User: The target is CheW, a bacterial signalling adaptor, here from Cyanophyceae and possibly a single domain. Where does this nanobody meet it?

Target: MTTQPTSPSVRSQHFLRFALSPSTQTMLATDRITEILNLNPQQIIPLPDVFPEVVGVLNWRGEVLWLVDLSYLLGTEPLFHQLESGSYNALVVQHPQGMIGLVINQISQSFWCNPAEIQLLSATQRTTKLSQCLQGYWSTPEGETIWVLDSDAVVNVLHSRSQVTLKRSTN

Starting nanobody: QVQLAESGGGLVQPGGSLRLSCSASGGISSLIAVGWYRQAPGKQRELVASIFIGFFSATNYADSVKGRFTISRDNVEKRVYLEMNNLKPEDTAVYYCNAVRFGTEYWGQGTQVTVSS

Predicted complex (target, then binder):
Amino acid sequence: MTTQPTSPSVRSQHFLRFALSPSTQTMLATDRITEILNLNPQQIIPLPDVFPEVVGVLNWRGEVLWLVDLSYLLGTEPLFHQLESGSYNALVVQHPQGMIGLVINQISQSFWCNPAEIQLLSATQRTTKLSQCLQGYWSTPEGETIWVLDSDAVVNVLHSRSQVTLKRSTN
Amino acid sequence: QVQLAESGGGLVQPGGSLRLSCSASGGISSLIAVGWYRQAPGKQRELVASIFIGFFSATNYADSVKGRFTISRDNVEKRVYLEMNNLKPEDTAVYYCNAVRFGTEYWGQGTQVTVSS
């Protein structure tokens, strides 16, 4: 009978694809995502003065879930100024240092990718806020470049900021 | 219902130190923020310091106490502390623990702090 192509070790990992900006396509592995929320702006308690990237908090299963604008955090145009005018998701990410909601635009697709096809970034290529949070990049069969986010790196950047005293104006 | 228990108040001389403690009857992990307010005789109650709970532990201080007071939390015992250093007579007040949860705000009974020579 017909022989099939040899792929004896096709171990695929599931990813979500979304745009970080109009020019930046990203993907994130779902193994760290506990839940995907459709954001209801009325359930968000805004906390705009805590950190620039913080949208606010919401009640997630009886617990406080902090929401962070992922595009702003990574150095692109912020989303949270436009939450009421758009459709947004929060990716609930579990990490040993805590649980956080990453606010993104709508997910454009989900798909399976062999992690061995991801091209890794060297330390010298990690010069921007975005590239410091990348695992690497993946080239689609159509020749598109999709940047692969490292959720642990994202959470570590956020955690390093968690101990900051808020600035207040007097007079 | 969340019940808040304060401790650590008392009489101290100017320049002295006190440590206030607040505990919540279910721990603090379901709270958005915990803080301290104070009310001196003849004055309105004012925020002294607050701390957010959860992933971020951002703090906020009244200008009159910055550099002298420090708010912190103890994740093991699930308490919030106010370290008060270099105390002044104008710090004399009843200090209340306050906690904010979704849709609800809770207050402690208050503890007296008196700074007098």
């Amino acid at each position: 009978m017909t022989t099939q192509p040899t792929s004896p070790s096709v171990r695929s990992q599931h990813f979500l694809r979304f745009a970080l900006s109009p020019s930046t396509q990203t993907m994130l592995a779902t193994d760290r995502i506990t839940e995907i929320l459709n954001l209801n702006p009325q359930q968000i308690i805004p906390l705009p003065d805590v950190f620039p990237e913080v949208v606010g908090v919401l009640n997630w299963r009886g617990e406080v879930l902090w929401l962070v604008d992922l595009s702003y955090l990574l150095g692109t145009e912020p989303l949270f100024h436009q939450l009421e005018s758009g459709s947004y998701n929060a990716l609930v990410v579990q990490h040993p240092q805590g649980m956080i909601g990453l606010v993104i635009n709508q997910i454009s697709q989900s798909f399976w990718c062999n992690p061995a096809e991801i091209q890794l970034l060297s330390a010298t290529q990690r010069t921007t806020k975005l590239s410091q949070c990348l695992q690497g990049y993946w080239s689609t069969p159509e020749g598109e470049t999709i940047w692969v986010l490292d959720s642990d790196a994202v959470v570590n950047v956020l955690h390093s900021r968690s101990q900051v005293t808020l600035k207040r104006s007097t007079n | 219902q969340v019940q808040l228990a304060e401790s650590g108040g008392g009489l101290v001389q100017p320049g002295g130190s006190l440590r206030l403690s607040c505990s919540a009857s279910g721990g603090i992990s379901s709270l958005i923020a915990v803080g301290w307010y104070r009310q001196a005789p003849g004055k309105q109650r004012e925020l002294v310091a607050s701390i957010f709970i959860g992933f971020f532990s951002a703090t906020n201080y009244a200008d009159s106490v910055k550099g002298r007071f420090t708010i912190s939390r103890d994740n093991v015992e699930k308490r919030v502390y106010l370290e008060m250093n270099n105390l002044k007579p104008e710090d004399t007040a009843v200090y209340y623990c306050n906690a904010v949860r979704f849709g609800t705000e809770y207050w402690g009974q208050g503890t007296q702090v008196t700074v007098s020579s």

Reply: At a largely hydrophobic surface of the target, spanning strand residues V57, V64, W66 and I100, loop residues I45 and F51, and a helix bearing V155, L158 and H159. Numbering is sequential along each chain, with no antibody scheme. All structures and binding effects here are computed, not measured.

User: What do the binder changes I32→V and F56→L do?

Reply: This variant is predicted to bind much more weakly than the starting design, which remains the incumbent. I32 in CDR1 only grazes the target, whereas F56 in CDR2 nestles among target F51, V54, W66, V68, I100, L158 and S162. Leucine may fill that pocket poorly, but no reliable pose emerges to check.

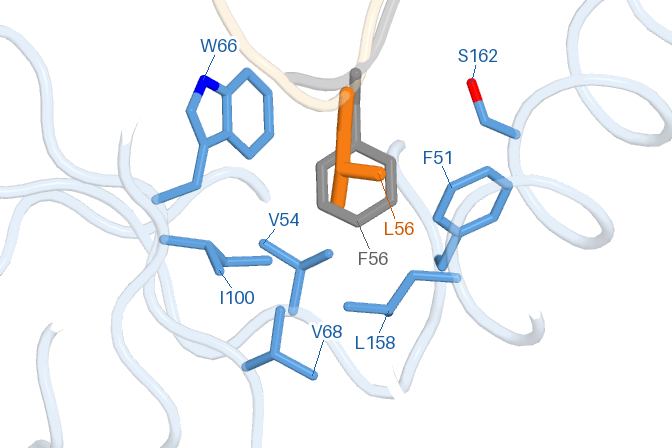
F56→L near target F51, W66 and I100, with the old side chain gray, the new orange and target residues blue. The close-ups each come from a single predicted structure, whose polar contacts are dashed; the text goes by what most predictions agree on, which may be fewer bonds.

User: And I53→G with T104→G?

Reply: Predicted binding is tighter, making this the incumbent. Binder position 53 keeps its backbone hydrogen bond to target W66, which needs no side chain. Position 104 in CDR3 makes no lasting contact either way, and binder F52 loses target L47, so the contacts leave the gain unexplained.

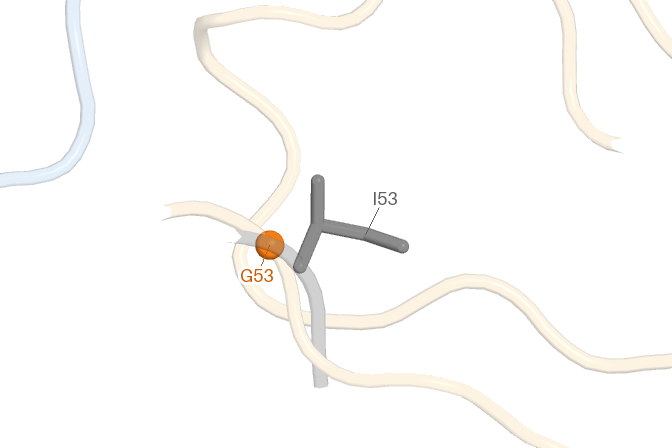
I53→G, with no target residue near enough to draw.

User: What about S29→V and F102→S?

Reply: Much weaker binding is predicted, so neither stays. The incumbent's S29 pairs backbone to backbone with target V64, and its F102 covers target I45, V57, L58 and N59. The variant has no dependable pose; a small polar serine plausibly leaves that greasy patch bare.

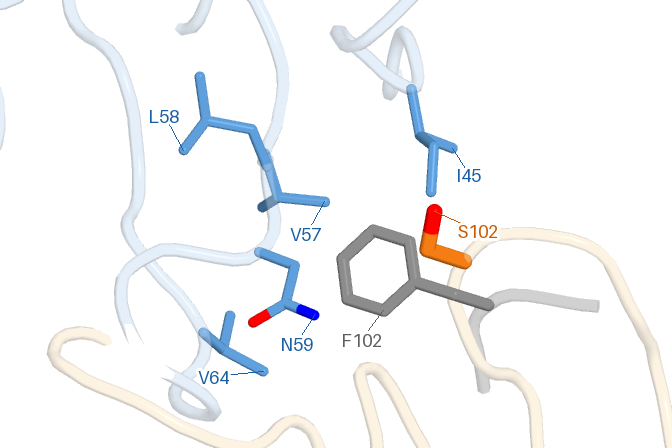
F102→S beside target I45, V57, L58, N59 and V64.

User: How do F52→Y and S57→K fare?

Reply: The variant is predicted to bind more tightly and becomes the incumbent. Tyrosine preserves the ring's packing against target V50 and W66, though not L166. Binder S57 only brushes target S162, and lysine finds no regular partner. Nothing in these contacts accounts for the improvement.

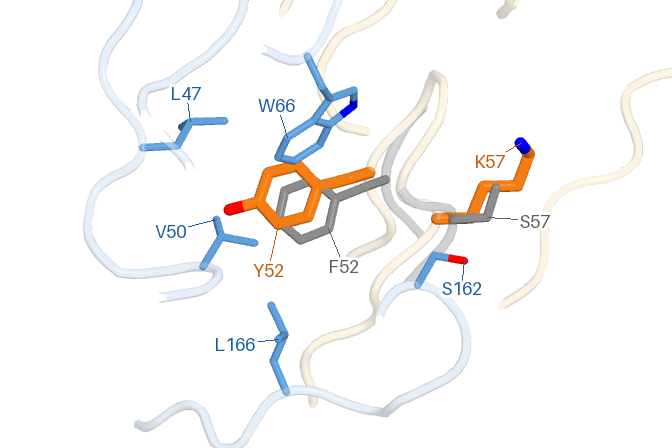
F52→Y and S57→K with target V50, W66, S162 and L166.

User: Suppose Y52→F comes with G53→L?

Reply: That pair is predicted to bind far more weakly and is dropped. Binder Y52 rests on target V50 and W66, and G53 hydrogen-bonds to W66; the variant cannot be placed with confidence. Leucine might disturb the loop, though the starting design accommodates isoleucine there.

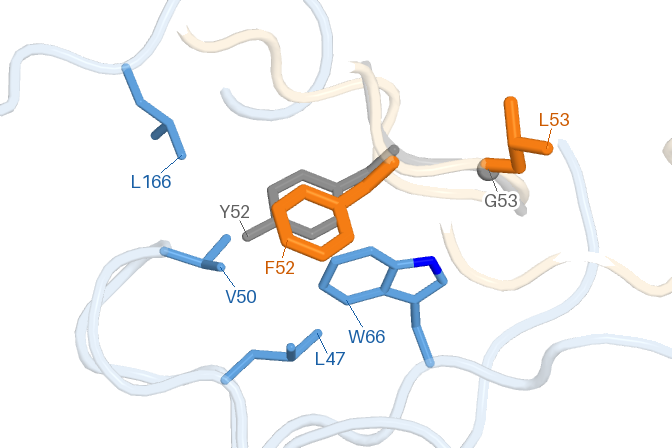
Y52→F and G53→L near target L47, V50 and W66.

User: What happens with F55→V and F102→L?

Reply: Modelled binding is much weaker, and the incumbent stands. Binder F55 lies against target W66, Q97, G98 and I100 and the helix residues V155, L158 and H159, while F102 covers the patch around target V57. Shrinking both rings probably sacrifices much buried surface, although no trustworthy pose shows it.

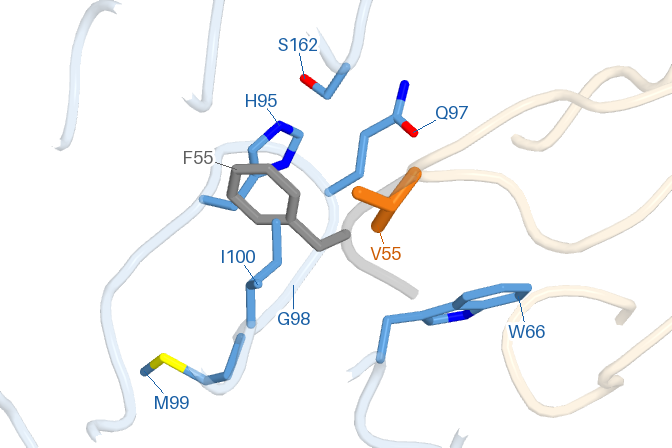
F55→V among target W66, Q97, G98 and I100.

User: And A58→P plus G103→N?

Reply: This variant takes over, with tighter predicted binding. Alanine merely skims target S162 and V164, whereas proline packs against target F51 and W66 and may stiffen CDR2. Binder F56 gains target V54, while binder Y52 loses target V50. Position 103 has no stable contact before or after, so proline is the likelier contributor, though untested alone.

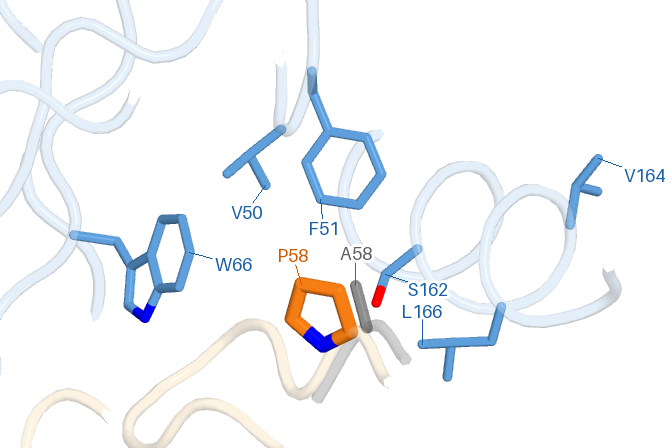
A58→P near target F51, W66, S162 and V164.

User: What of S30→G and R101→G?

Reply: They are predicted to tighten binding, and both join the incumbent. Binder position 30 still only grazes target G62 and V64, now also E63. Position 101 holds no persistent contact in either form, and binder F55 loses target M99. Glycine may let the loops settle differently, but the contacts offer no clear reason.

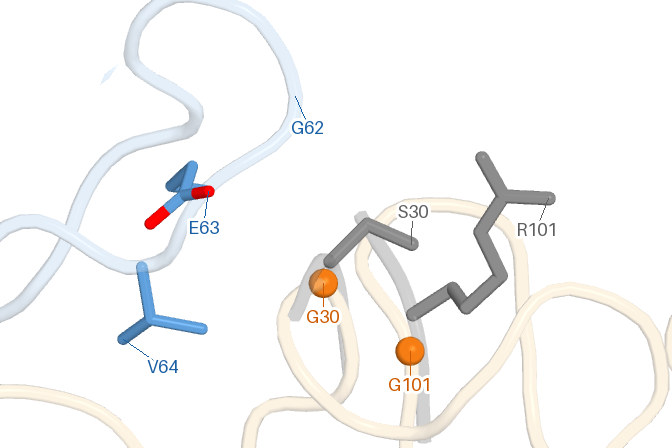
S30→G and R101→G with target G62, E63 and V64.

User: How about F55→H with F102→W?

Reply: Predicted binding is far weaker, so both are discarded. Tryptophan touches the same target residues as F102. Histidine hydrogen-bonds to the backbone of target Q97 and G98 and meets H95, but loses V155, L158 and H159. The new polar bonds seem a poor trade for packing on the helix.

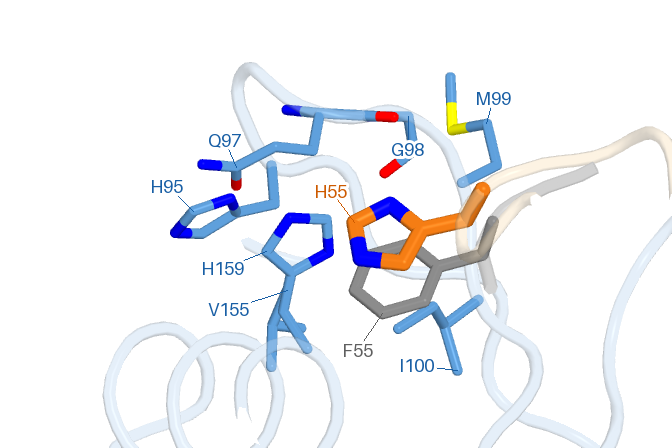
F55→H near target H95, Q97, G98, V155 and H159.

User: And F55→Y with F102→L?

Reply: The variant is expected to bind much more weakly, leaving the incumbent in place. Tyrosine hydrogen-bonds to target H95 but gives up the helix contacts. Leucine keeps only target N59 from F102's patch, although binder I32 picks up target I45. Either loss of hydrophobic packing could be responsible.

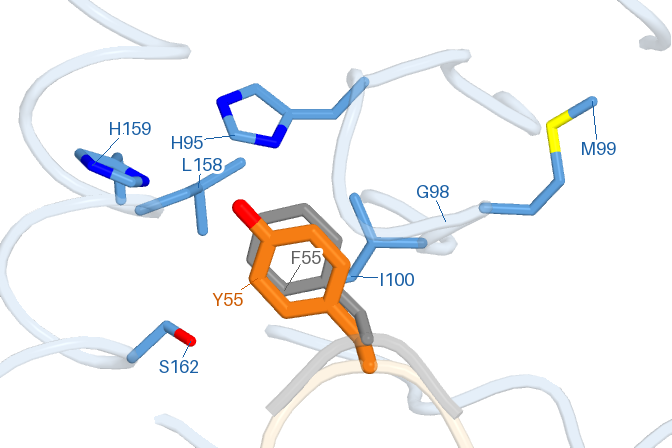
F55→Y near target H95, I100, L158 and H159.

User: What comes of G30→I and F56→N?

Reply: A large drop in binding is predicted, and neither is kept. The pose shifts, with isoleucine against target N59, G62 and E63 and binder F55 reaching target W66. Asparagine hydrogen-bonds to target H159 and S162 but abandons F56's hydrophobic pocket, which probably costs more than those bonds return.

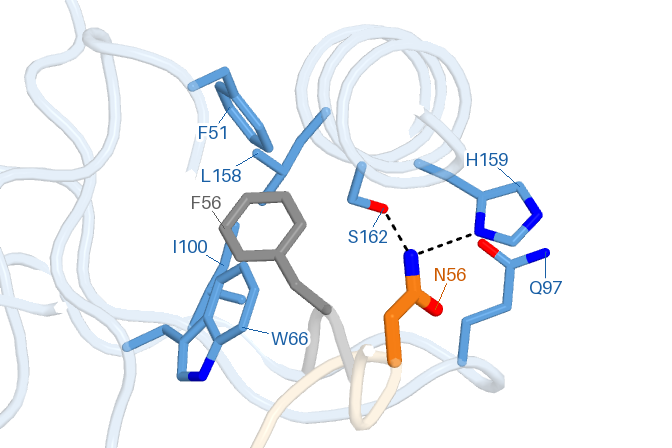
F56→N with target F51, W66, H159 and S162.

User: What about Y52→F and F56→I?

Reply: This variant is predicted to bind more weakly, and the incumbent holds. Either ring at binder position 52 contacts target L47 and W66. Isoleucine keeps target F51, W66 and I100 and adds a backbone hydrogen bond to W66, but misses V54, V68, L158 and S162. Binder F55 gains target H95. A branched hydrophobe seems to fill the pocket only partly.

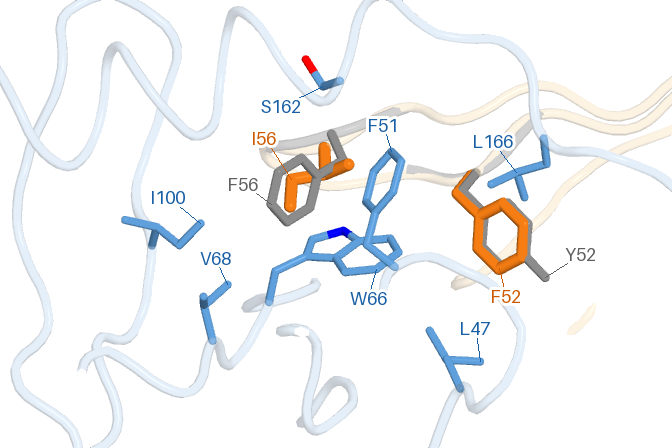
F56→I and Y52→F among target L47, F51, W66, V68 and I100.

User: And F55→N together with T59→V?

Reply: Binding is predicted to be much weaker, so the pair is set aside. Binder position 59 just brushes target L166 either way, and binder I32 gains target I45. Asparagine retains target Q97 and G98 but loses I100 and the helix, suggesting it is too short and polar to bridge them.

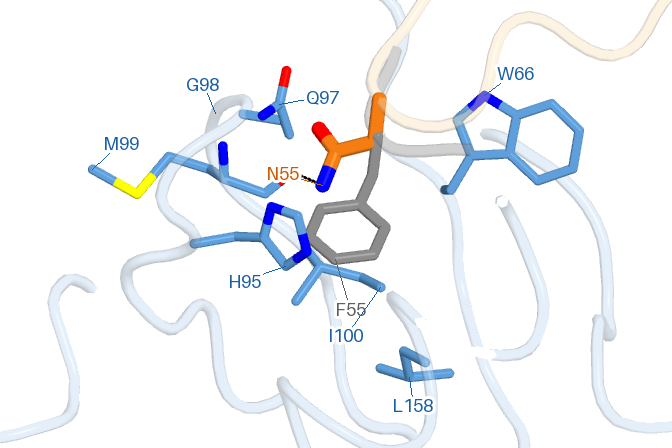
F55→N near target Q97, G98, I100 and L158.

User: How do F55→V and F102→P do?

Reply: The prediction is far weaker binding, with the incumbent unchanged. The rings that cover the target's helix and V57 patch are gone, and no credible pose results. Proline could also distort CDR3, but F55→V with F102→L likewise lacks a pose, so that explanation is not required.

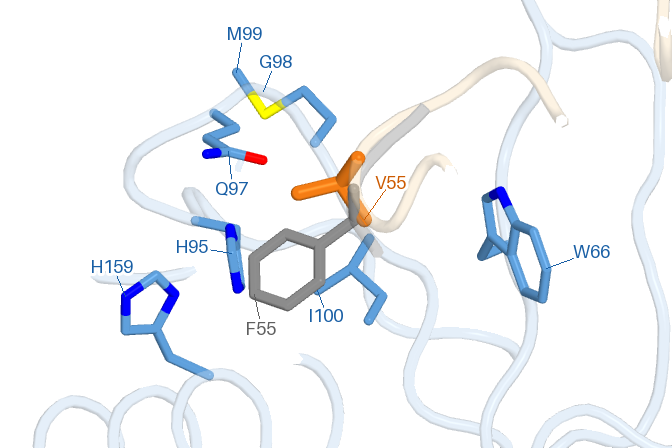
F55→V beside target Q97, G98, I100 and H159.

User: What about I32→L and F56→D?

Reply: These are predicted to weaken binding greatly and are not retained. Binder I32 leans on target V57 and F56 fills its pocket, whereas the variant's placement is uncertain. Burying a charged aspartate among nonpolar side chains would be costly, making it the likelier cause.

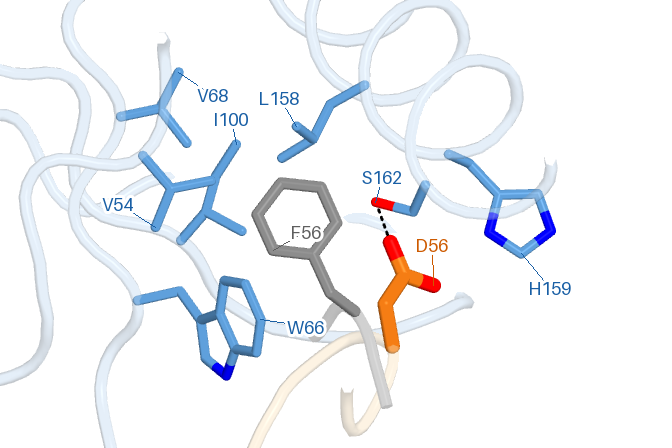
F56→D among target V54, W66, V68, I100 and L158.

User: And G53→N with P58→L?

Reply: Predicted binding is about unchanged, so the incumbent stays. Asparagine maintains the backbone hydrogen bond to target W66. Leucine trades proline's contact with W66 for target V50, F51, S162 and L166, and binder F55 regains target M99. Broader contact brings no evident benefit, perhaps because proline's rigidity is lost.

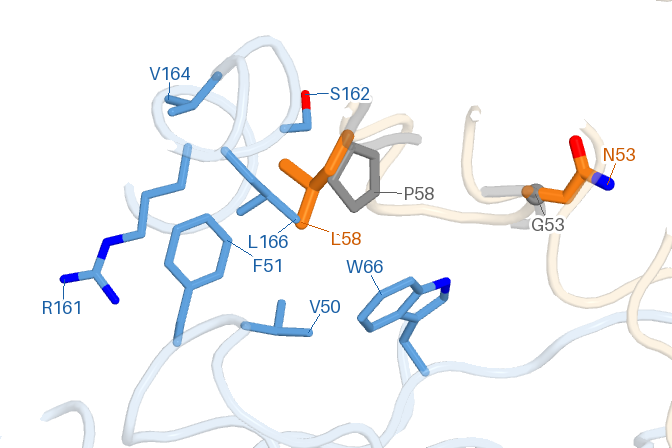
P58→L and G53→N near target V50, F51, W66 and L166.

User: What do S29→H and G54→Y do?

Reply: The variant is predicted to bind much more weakly and is passed over. Binder position 29 remains peripheral. G54 sits lightly by target V64 and W66; tyrosine instead packs against target Q97 and G98, hydrogen-bonding to Q97's backbone. The pose moves, and binder I32 and Y52 find new contacts, but G53 loses its bond to target W66 and F55 loses target V155 and H159. The added bulk may push CDR2 out of place.

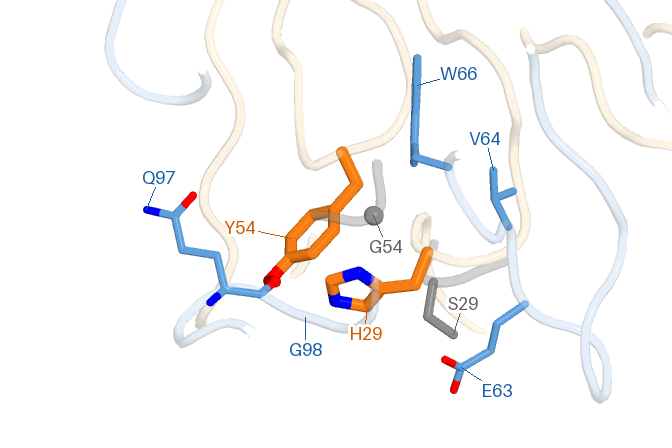
G54→Y and S29→H with target V64, W66, Q97 and G98.

User: Which design is best overall?

Reply: The incumbent, carrying S30→G, F52→Y, I53→G, S57→K, A58→P, R101→G, G103→N and T104→G. It has a confidently modelled interface and is predicted to bind much more tightly than the start.

Final nanobody: QVQLAESGGGLVQPGGSLRLSCSASGGISGLIAVGWYRQAPGKQRELVASIYGGFFKPTNYADSVKGRFTISRDNVEKRVYLEMNNLKPEDTAVYYCNAVGFNGEYWGQGTQVTVSS

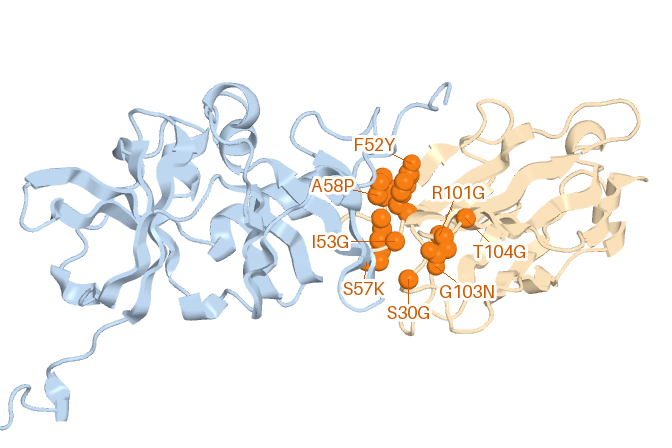
The final complex, target pale blue and binder pale orange, with side chains that differ from the start as orange spheres.

User: So what does this target want from a binder?

Reply: The predictions favor phenylalanine at binder positions 55, 56 and 102: F55 bridging target I100 and the helix, F56 filling the pocket by target F51 and W66, and F102 covering the patch around target V57. Tryptophan keeps the contacts at 102, but its own effect is unresolved.

Around them, they favor I32 against target V57, an aromatic ring at 52, a backbone hydrogen bond from 53 to target W66, glycine at 54, and proline or possibly leucine at 58. They disfavor smaller, polar or charged replacements for the phenylalanines, even ones that add hydrogen bonds, and bulk at 54. Because changes come in pairs, each single-position preference remains an inference.